# Designing a minibinder against Streptomyces thioredoxin

An arginine stands between valines on a strand of Streptomyces thioredoxin, its long, charged side chain flanked by small, oily ones. This protein is the target for a 73-residue minibinder.

Target sequence: MSLPSTRRFSKPRSPVLVAFGATWCGPCKQMEPILEDIAATYDGKAAVVRVDIDESPNTTRKYGIKSVPTHLMFRQGQKAGAQQGVTSKDTLVNLLDPLS

Starting binder: SDEAIIERLREILEKRPDGLDVFRAYDENEDEDADLYFIRRRKKPLYDAFAVSLSELVKKLVDEFGIEYEDLQ

All structures and binding effects here are computed, and none is measured. A script chooses the mutations, and each trial is compared with the running best. Mutations always refer to the binder, which starts without a reliable predicted placement on the target.

## 1. Y37D/R40N

What follows when two large side chains on the second strand become small and polar?

Predicted binding is weaker. Neither the start nor this variant docks convincingly, so there are no contacts to explain the difference.

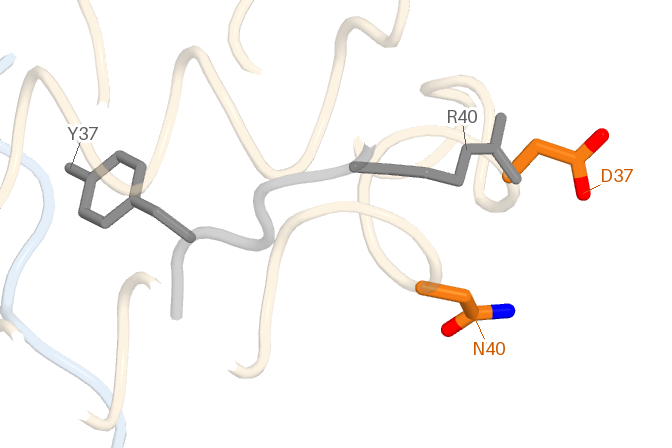
Y37D/R40N has no target residue near enough to draw; close-ups show old side chains in gray, new ones in orange and target residues in blue. Only one of the repeated predictions is pictured each time, with dashes for its possible hydrogen bonds; a bond that most other predictions lack is treated as absent in the text.

## 2. F23L/L36V

Does it matter if a hydrophobic residue shrinks on each of the first two strands?

Predicted binding is about the same. Both positions stay nonpolar, and the binder's placement stays uncertain. The start remains the running best.

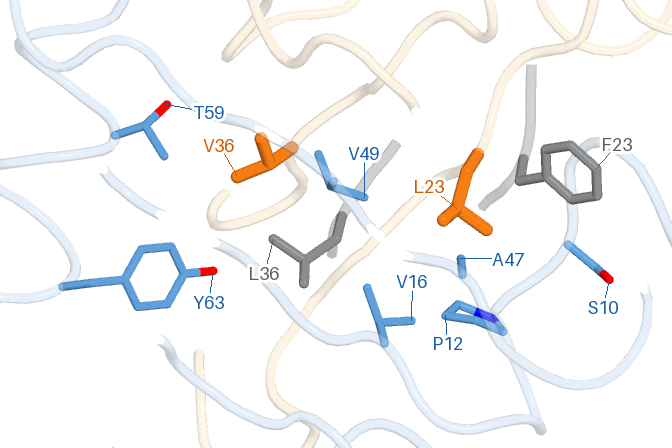
F23L/L36V with target V16, V49, T59 and Y63.

## 3. L46P/L72I

What comes of replacing two loop leucines with proline and isoleucine?

Predicted binding is stronger, and both mutations are carried forward. The binder now has a defined position, with P46 resting against target E36, A39 and V48. I72 makes no lasting contact with the target.

Proline restricts the backbone and offers a compact nonpolar ring, so it may hold this loop in a shape that fits. That makes it the likelier contributor, although neither mutation is tried alone.

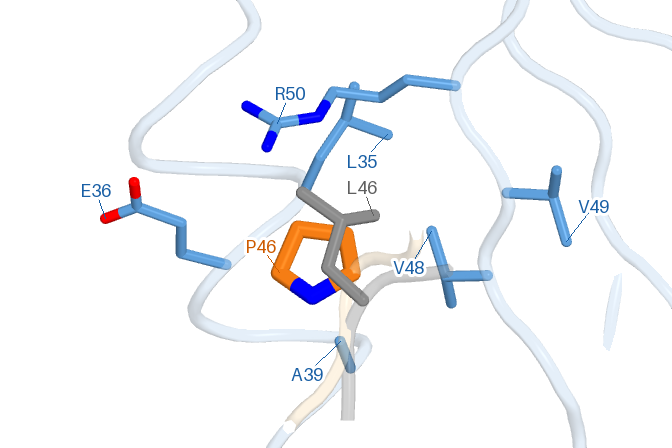
L46P with target L35, E36, A39, V48 and R50.

## 4. Y26E/E28L

How does the loop after the first strand respond to Y26E/E28L, which moves an acid and removes a ring?

Predicted binding weakens. In the running best, Y26 lies against target G77 and forms a backbone hydrogen bond with target Q78, which E28 also touches. The variant has no dependable placement. Glycine leaves room for a ring to lie close, and glutamate may be a poor substitute, but E28L could also be responsible.

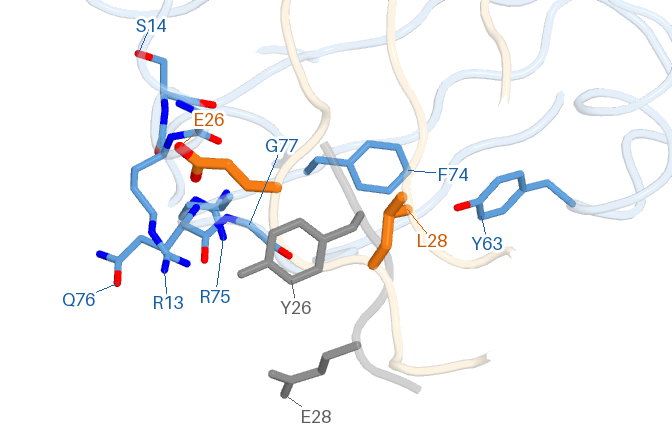
Y26E/E28L, overlaid on the earlier pose, with target R13, F74, Q76 and G77.

## 5. Y26N/R40E

What about asparagine in that loop, with a charge reversal on the second strand?

The result is weaker predicted binding, with no clear docking position. Asparagine offers less surface than Y26 to cover target G77. R40 has no steady target partner to lose, though reversing its charge could still affect the binder's fold or electrostatics.

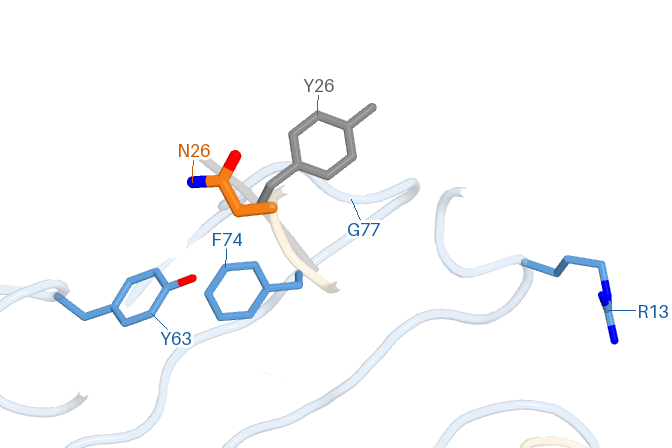
Y26N with target R13, Y63, F74 and G77.

## 6. Y26W/D48Y

How do two new aromatic side chains in the loops fare?

Predicted binding is far weaker, and the placement becomes uncertain. D48 forms a salt bridge with target R50, which neutral tyrosine cannot reproduce. Tryptophan also puts a larger ring where Y26 meets target G77. Lost charge pairing and crowding are both plausible causes.

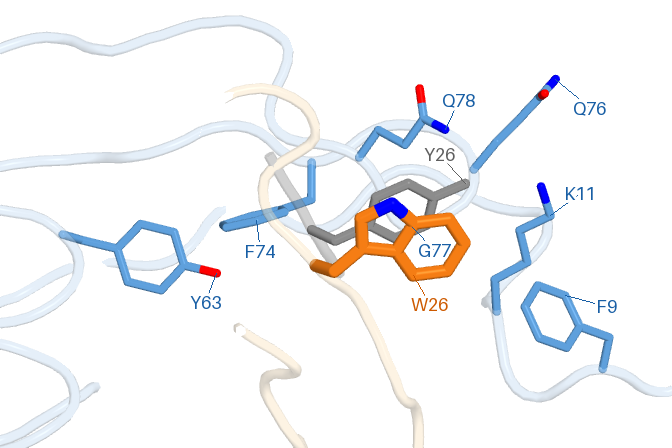
Y26W with target F74, Q76, G77 and Q78.

## 7. Y26Q/A34V

What happens with glutamine at 26 and a branched residue at loop position 34?

This pair gives weaker predicted binding and no reliable pose. Glutamine replaces the ring beside target G77 with a flexible polar chain. A34 only grazes target K62 and Y63, and valine might crowd them or strain the loop.

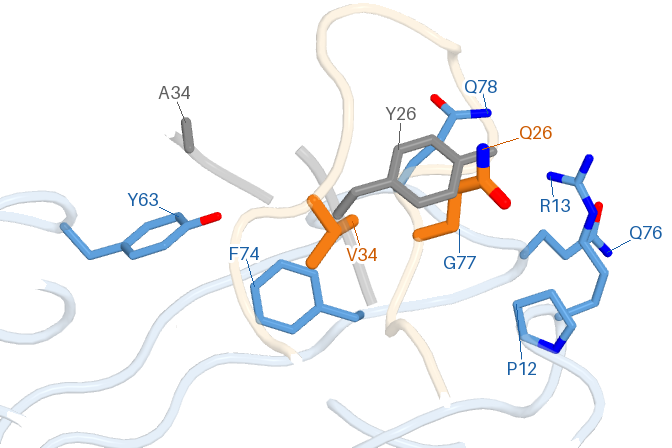
Y26Q/A34V, overlaid on the earlier pose, with target Y63, G77 and Q78.

## 8. Y26W/V52T

How does tryptophan at 26 do alongside a threonine on the third strand?

Predicted binding is much weaker, with no settled placement. V52 just brushes target T59, and threonine has nearly the same shape. Since the D48 acid is retained this time, suspicion falls on tryptophan replacing Y26 at target G77, though V52T is not ruled out.

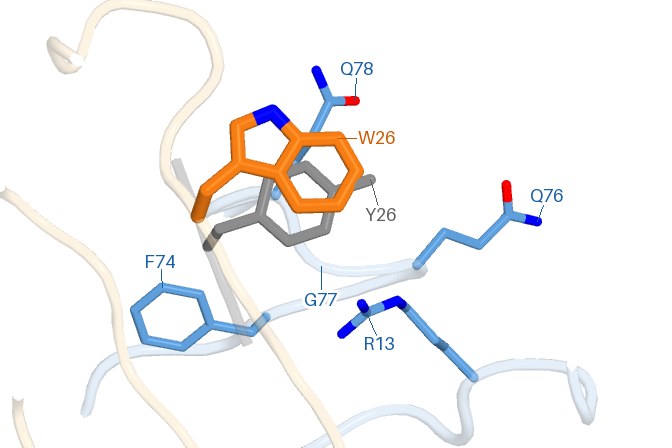
Y26W with target R13, F74, G77 and Q78.

## 9. A25S/Y26D

What is the effect of small polar residues where the first strand enters its loop?

The variant has far weaker predicted binding and no trustworthy pose. A25 sits against target F74, beside the contact between Y26 and target G77. A hydroxyl and a carboxylate both prefer water, so burying them here is probably costly.

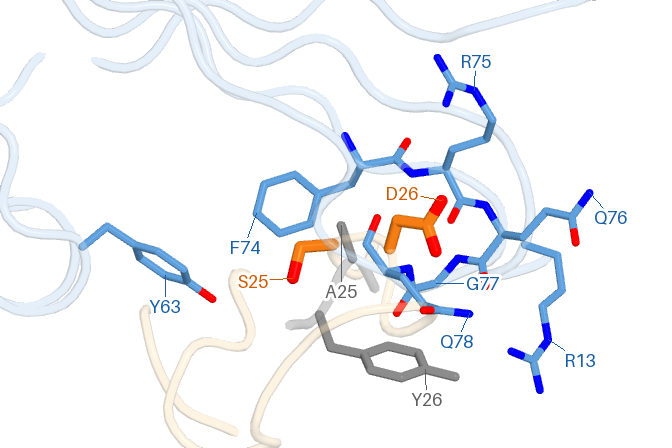
A25S/Y26D, overlaid on the earlier pose, with target F74, G77 and Q78.

## 10. F38Y/Y47K

What if the second strand gains a hydroxyl and a loop gains a lysine?

Predicted binding becomes far weaker, and docking is unresolved. F38 nestles among target V16, V18, V49 and V51, whose side chains cannot hydrogen-bond to a tyrosine hydroxyl. Y47 pairs its backbone with target V48 and R50. Lysine could in principle keep those bonds, but it brings positive charge near the arginine. Either mutation could contribute.

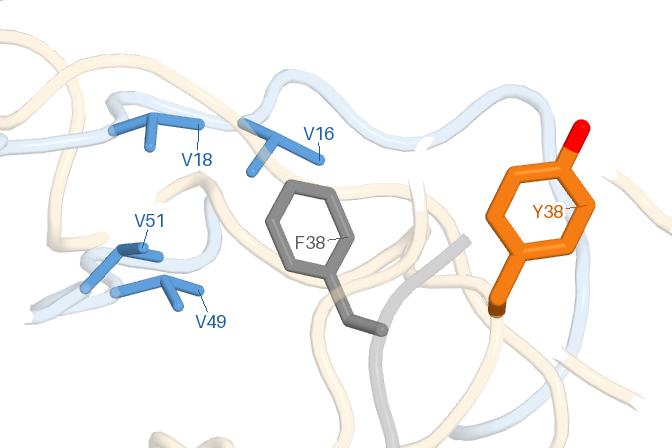
F38Y, overlaid on the earlier pose, with target V16, V18, V49 and V51.

## 11. A25S/Y26F

Where does serine at 25 lead when paired with phenylalanine?

It leads to weaker predicted binding, again without a firm placement. Serine replaces the alanine against target F74, while the ring that meets target G77 loses only its hydroxyl. The setback is smaller than in trial 9, which differs only at 26, suggesting that a ring suits this spot better than aspartate. The remaining loss could come from either mutation.

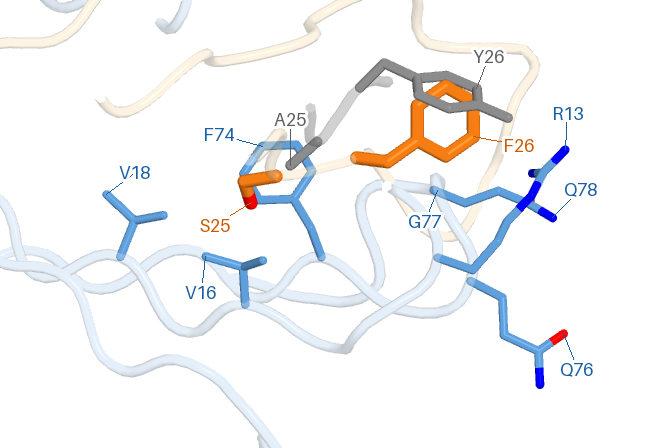
A25S/Y26F, overlaid on the earlier pose, with target V16, F74 and G77.

## 12. F38Y/F50K

How does tyrosine at 38 combine with lysine on the third strand?

Predicted binding is much weaker, and no convincing pose emerges. F50 leans on target E55, so lysine might seem a natural charge partner, but no such pairing is established. F38Y is shared with trial 10, which fits the idea that the target's valines disfavor a hydroxyl without proving it.

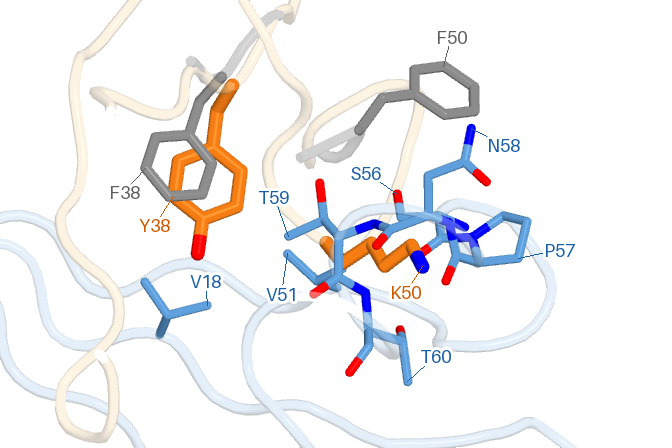
F38Y/F50K, overlaid on the earlier pose, with target V18, V51, S56 and T59.

## 13. E11A/A25F/E56A

What results from trimming two helix glutamates and enlarging position 25?

The trio gives weaker predicted binding and an uncertain placement. E11 has no regular target contact, but E56 hydrogen-bonds to target N58, which alanine's side chain cannot do. Phenylalanine may also be too large for the space A25 occupies against target F74.

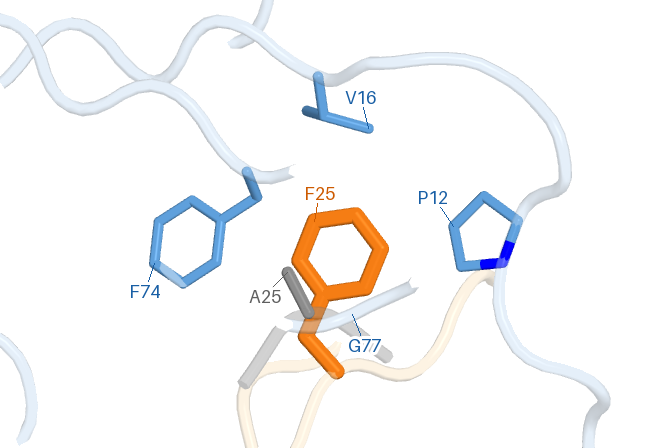
A25F with target P12, V16, F74 and G77.

## 14. V22A/E28D

Does shortening one strand residue and one loop acid make a difference?

Predicted binding is weaker, and the pose is no longer reliable. V22 makes no sustained target contact, but alanine favors strands less and could loosen the fold. Aspartate keeps the charge of E28 with less reach toward target Q78.

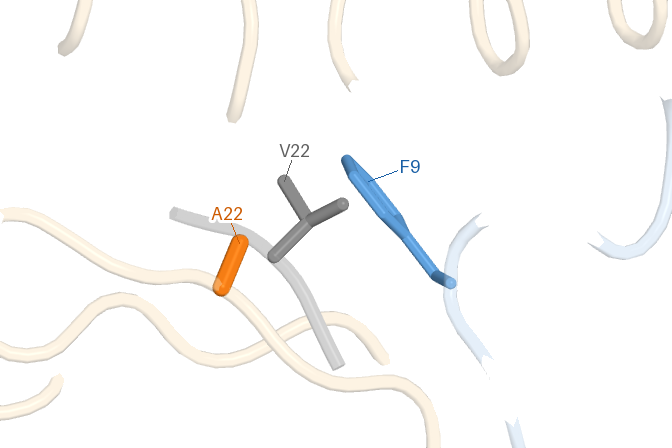
V22A with target F9.

## 15. D21S/R24H/D31N

What happens when three charged residues give way to largely neutral ones?

Weaker binding is predicted, with no well-defined pose. D21 and D31 have no steady target partners, and R24 only skims target P12. These contacts do not explain the loss.

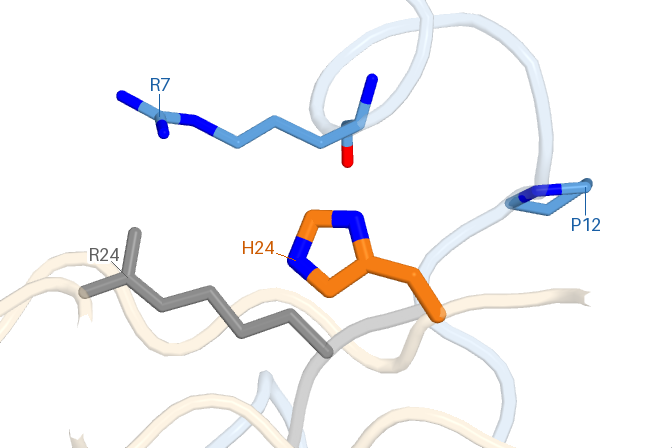
R24H with target R7 and P12.

## 16. E28K/L36Y/F50M

How does a loop charge reversal fare with swaps on the second and third strands?

Predicted binding is far weaker, and the binder lacks a clear placement. L36 fits against target T59, Y63 and F74, where tyrosine may be too bulky. The variant also alters the E28 contact with target Q78 and removes the F50 ring from target E55, so no single cause stands out.

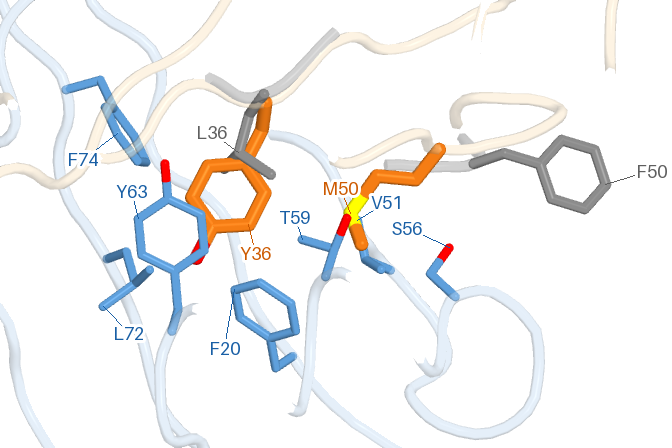
L36Y/F50M, overlaid on the earlier pose, with target T59, Y63 and F74.

## 17. A49V/A51L

What does enlarging two alanines around the start of the third strand do?

It makes predicted binding much weaker and leaves docking uncertain. A49 forms a backbone hydrogen bond with target R50. A51 touches target V51, and its backbone bonds to target S56 and T59. Such bonds require close approach, which larger side chains may obstruct.

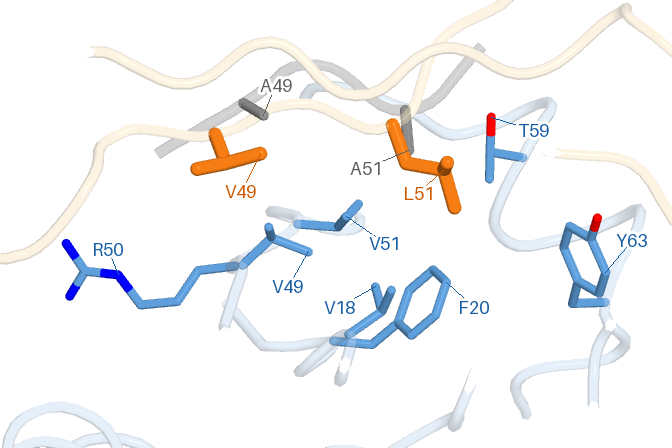
A49V/A51L with target V49, R50, V51 and T59.

## 18. E28T/L36W

What about threonine in the loop and tryptophan on the second strand?

Far weaker binding is predicted, with no credible pose. Tryptophan is much larger than the leucine lodged against target T59, Y63 and F74, echoing trial 16. Both trials also replace E28 beside target Q78, however, so crowding at 36 remains an inference.

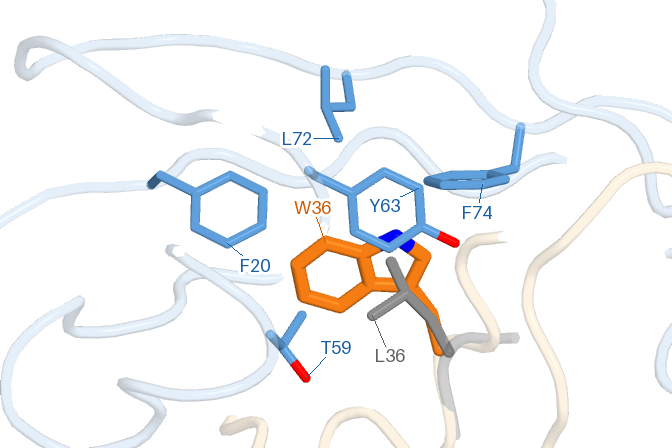
L36W, overlaid on the earlier pose, with target T59, Y63 and F74.

## 19. R40F/R41V/F50H

What follows when two strand arginines turn nonpolar and a phenylalanine becomes histidine?

Predicted binding is far stronger, and all three mutations are kept. F40 packs against target V49, whereas R40 had no steady contact. H50 hydrogen-bonds to target E55, which F50 merely leaned on. Like the arginine it replaces, V41 has no lasting target contact, though valine may stabilize the strand. A ring on a valine and a hydrogen-bond donor beside an acid both make chemical sense, but their effects cannot be separated.

The binder also shifts. F23 gains contact with target F74, and E28 forms a salt bridge with target K79. L36 leaves target T59 and F74 and meets target K62, while F38 loses touch with target V16.

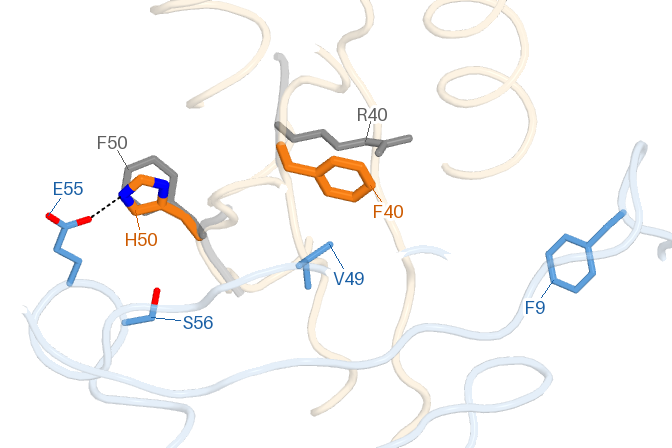
R40F/F50H with target F9, V49, E55 and S56.

## The resulting design

The best design overall comes from trial 19 and carries R40F/R41V/L46P/F50H/L72I. Its predicted binding is far stronger than the start's, and its interface is modelled with confidence.

Final binder: SDEAIIERLREILEKRPDGLDVFRAYDENEDEDADLYFIFVRKKPPYDAHAVSLSELVKKLVDEFGIEYEDIQ

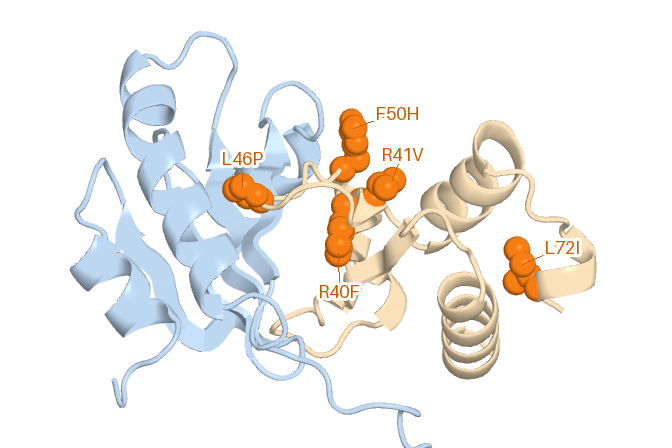
The final complex, with the target in pale blue, the binder in pale orange and side chains that differ from the start as orange spheres.

## What this target wants

The predictions favor a binder loop that lies along the target strand around R50. Binder P46 packs against target L35, E36, A39, V48 and R50, the backbones of binder Y47 and A49 bond to the strand, and binder D48 supplies an acid for the arginine. Small side chains at binder 49 and 51 appear to allow this close approach.

The neighboring surface favors nonpolar residues of suitable size: binder F38 on target V51, binder F40 on target V49, binder F23 and A25 on target F74, and binder L36 on target K62 and Y63. Tyrosine is preferred at binder 26, over target G77. Polar groups complete the interface, with binder H50 bonding to target E55 and binder E14, D27 and E28 pairing with target K11, K62 and K79, respectively.

The predictions argue against replacing binder Y26, removing the acid at 48, adding a hydroxyl at 25 or 38, or adding bulk at 25, 36, 49 or 51. Because every trial combines mutations, these preferences are inferences from patterns across the variants.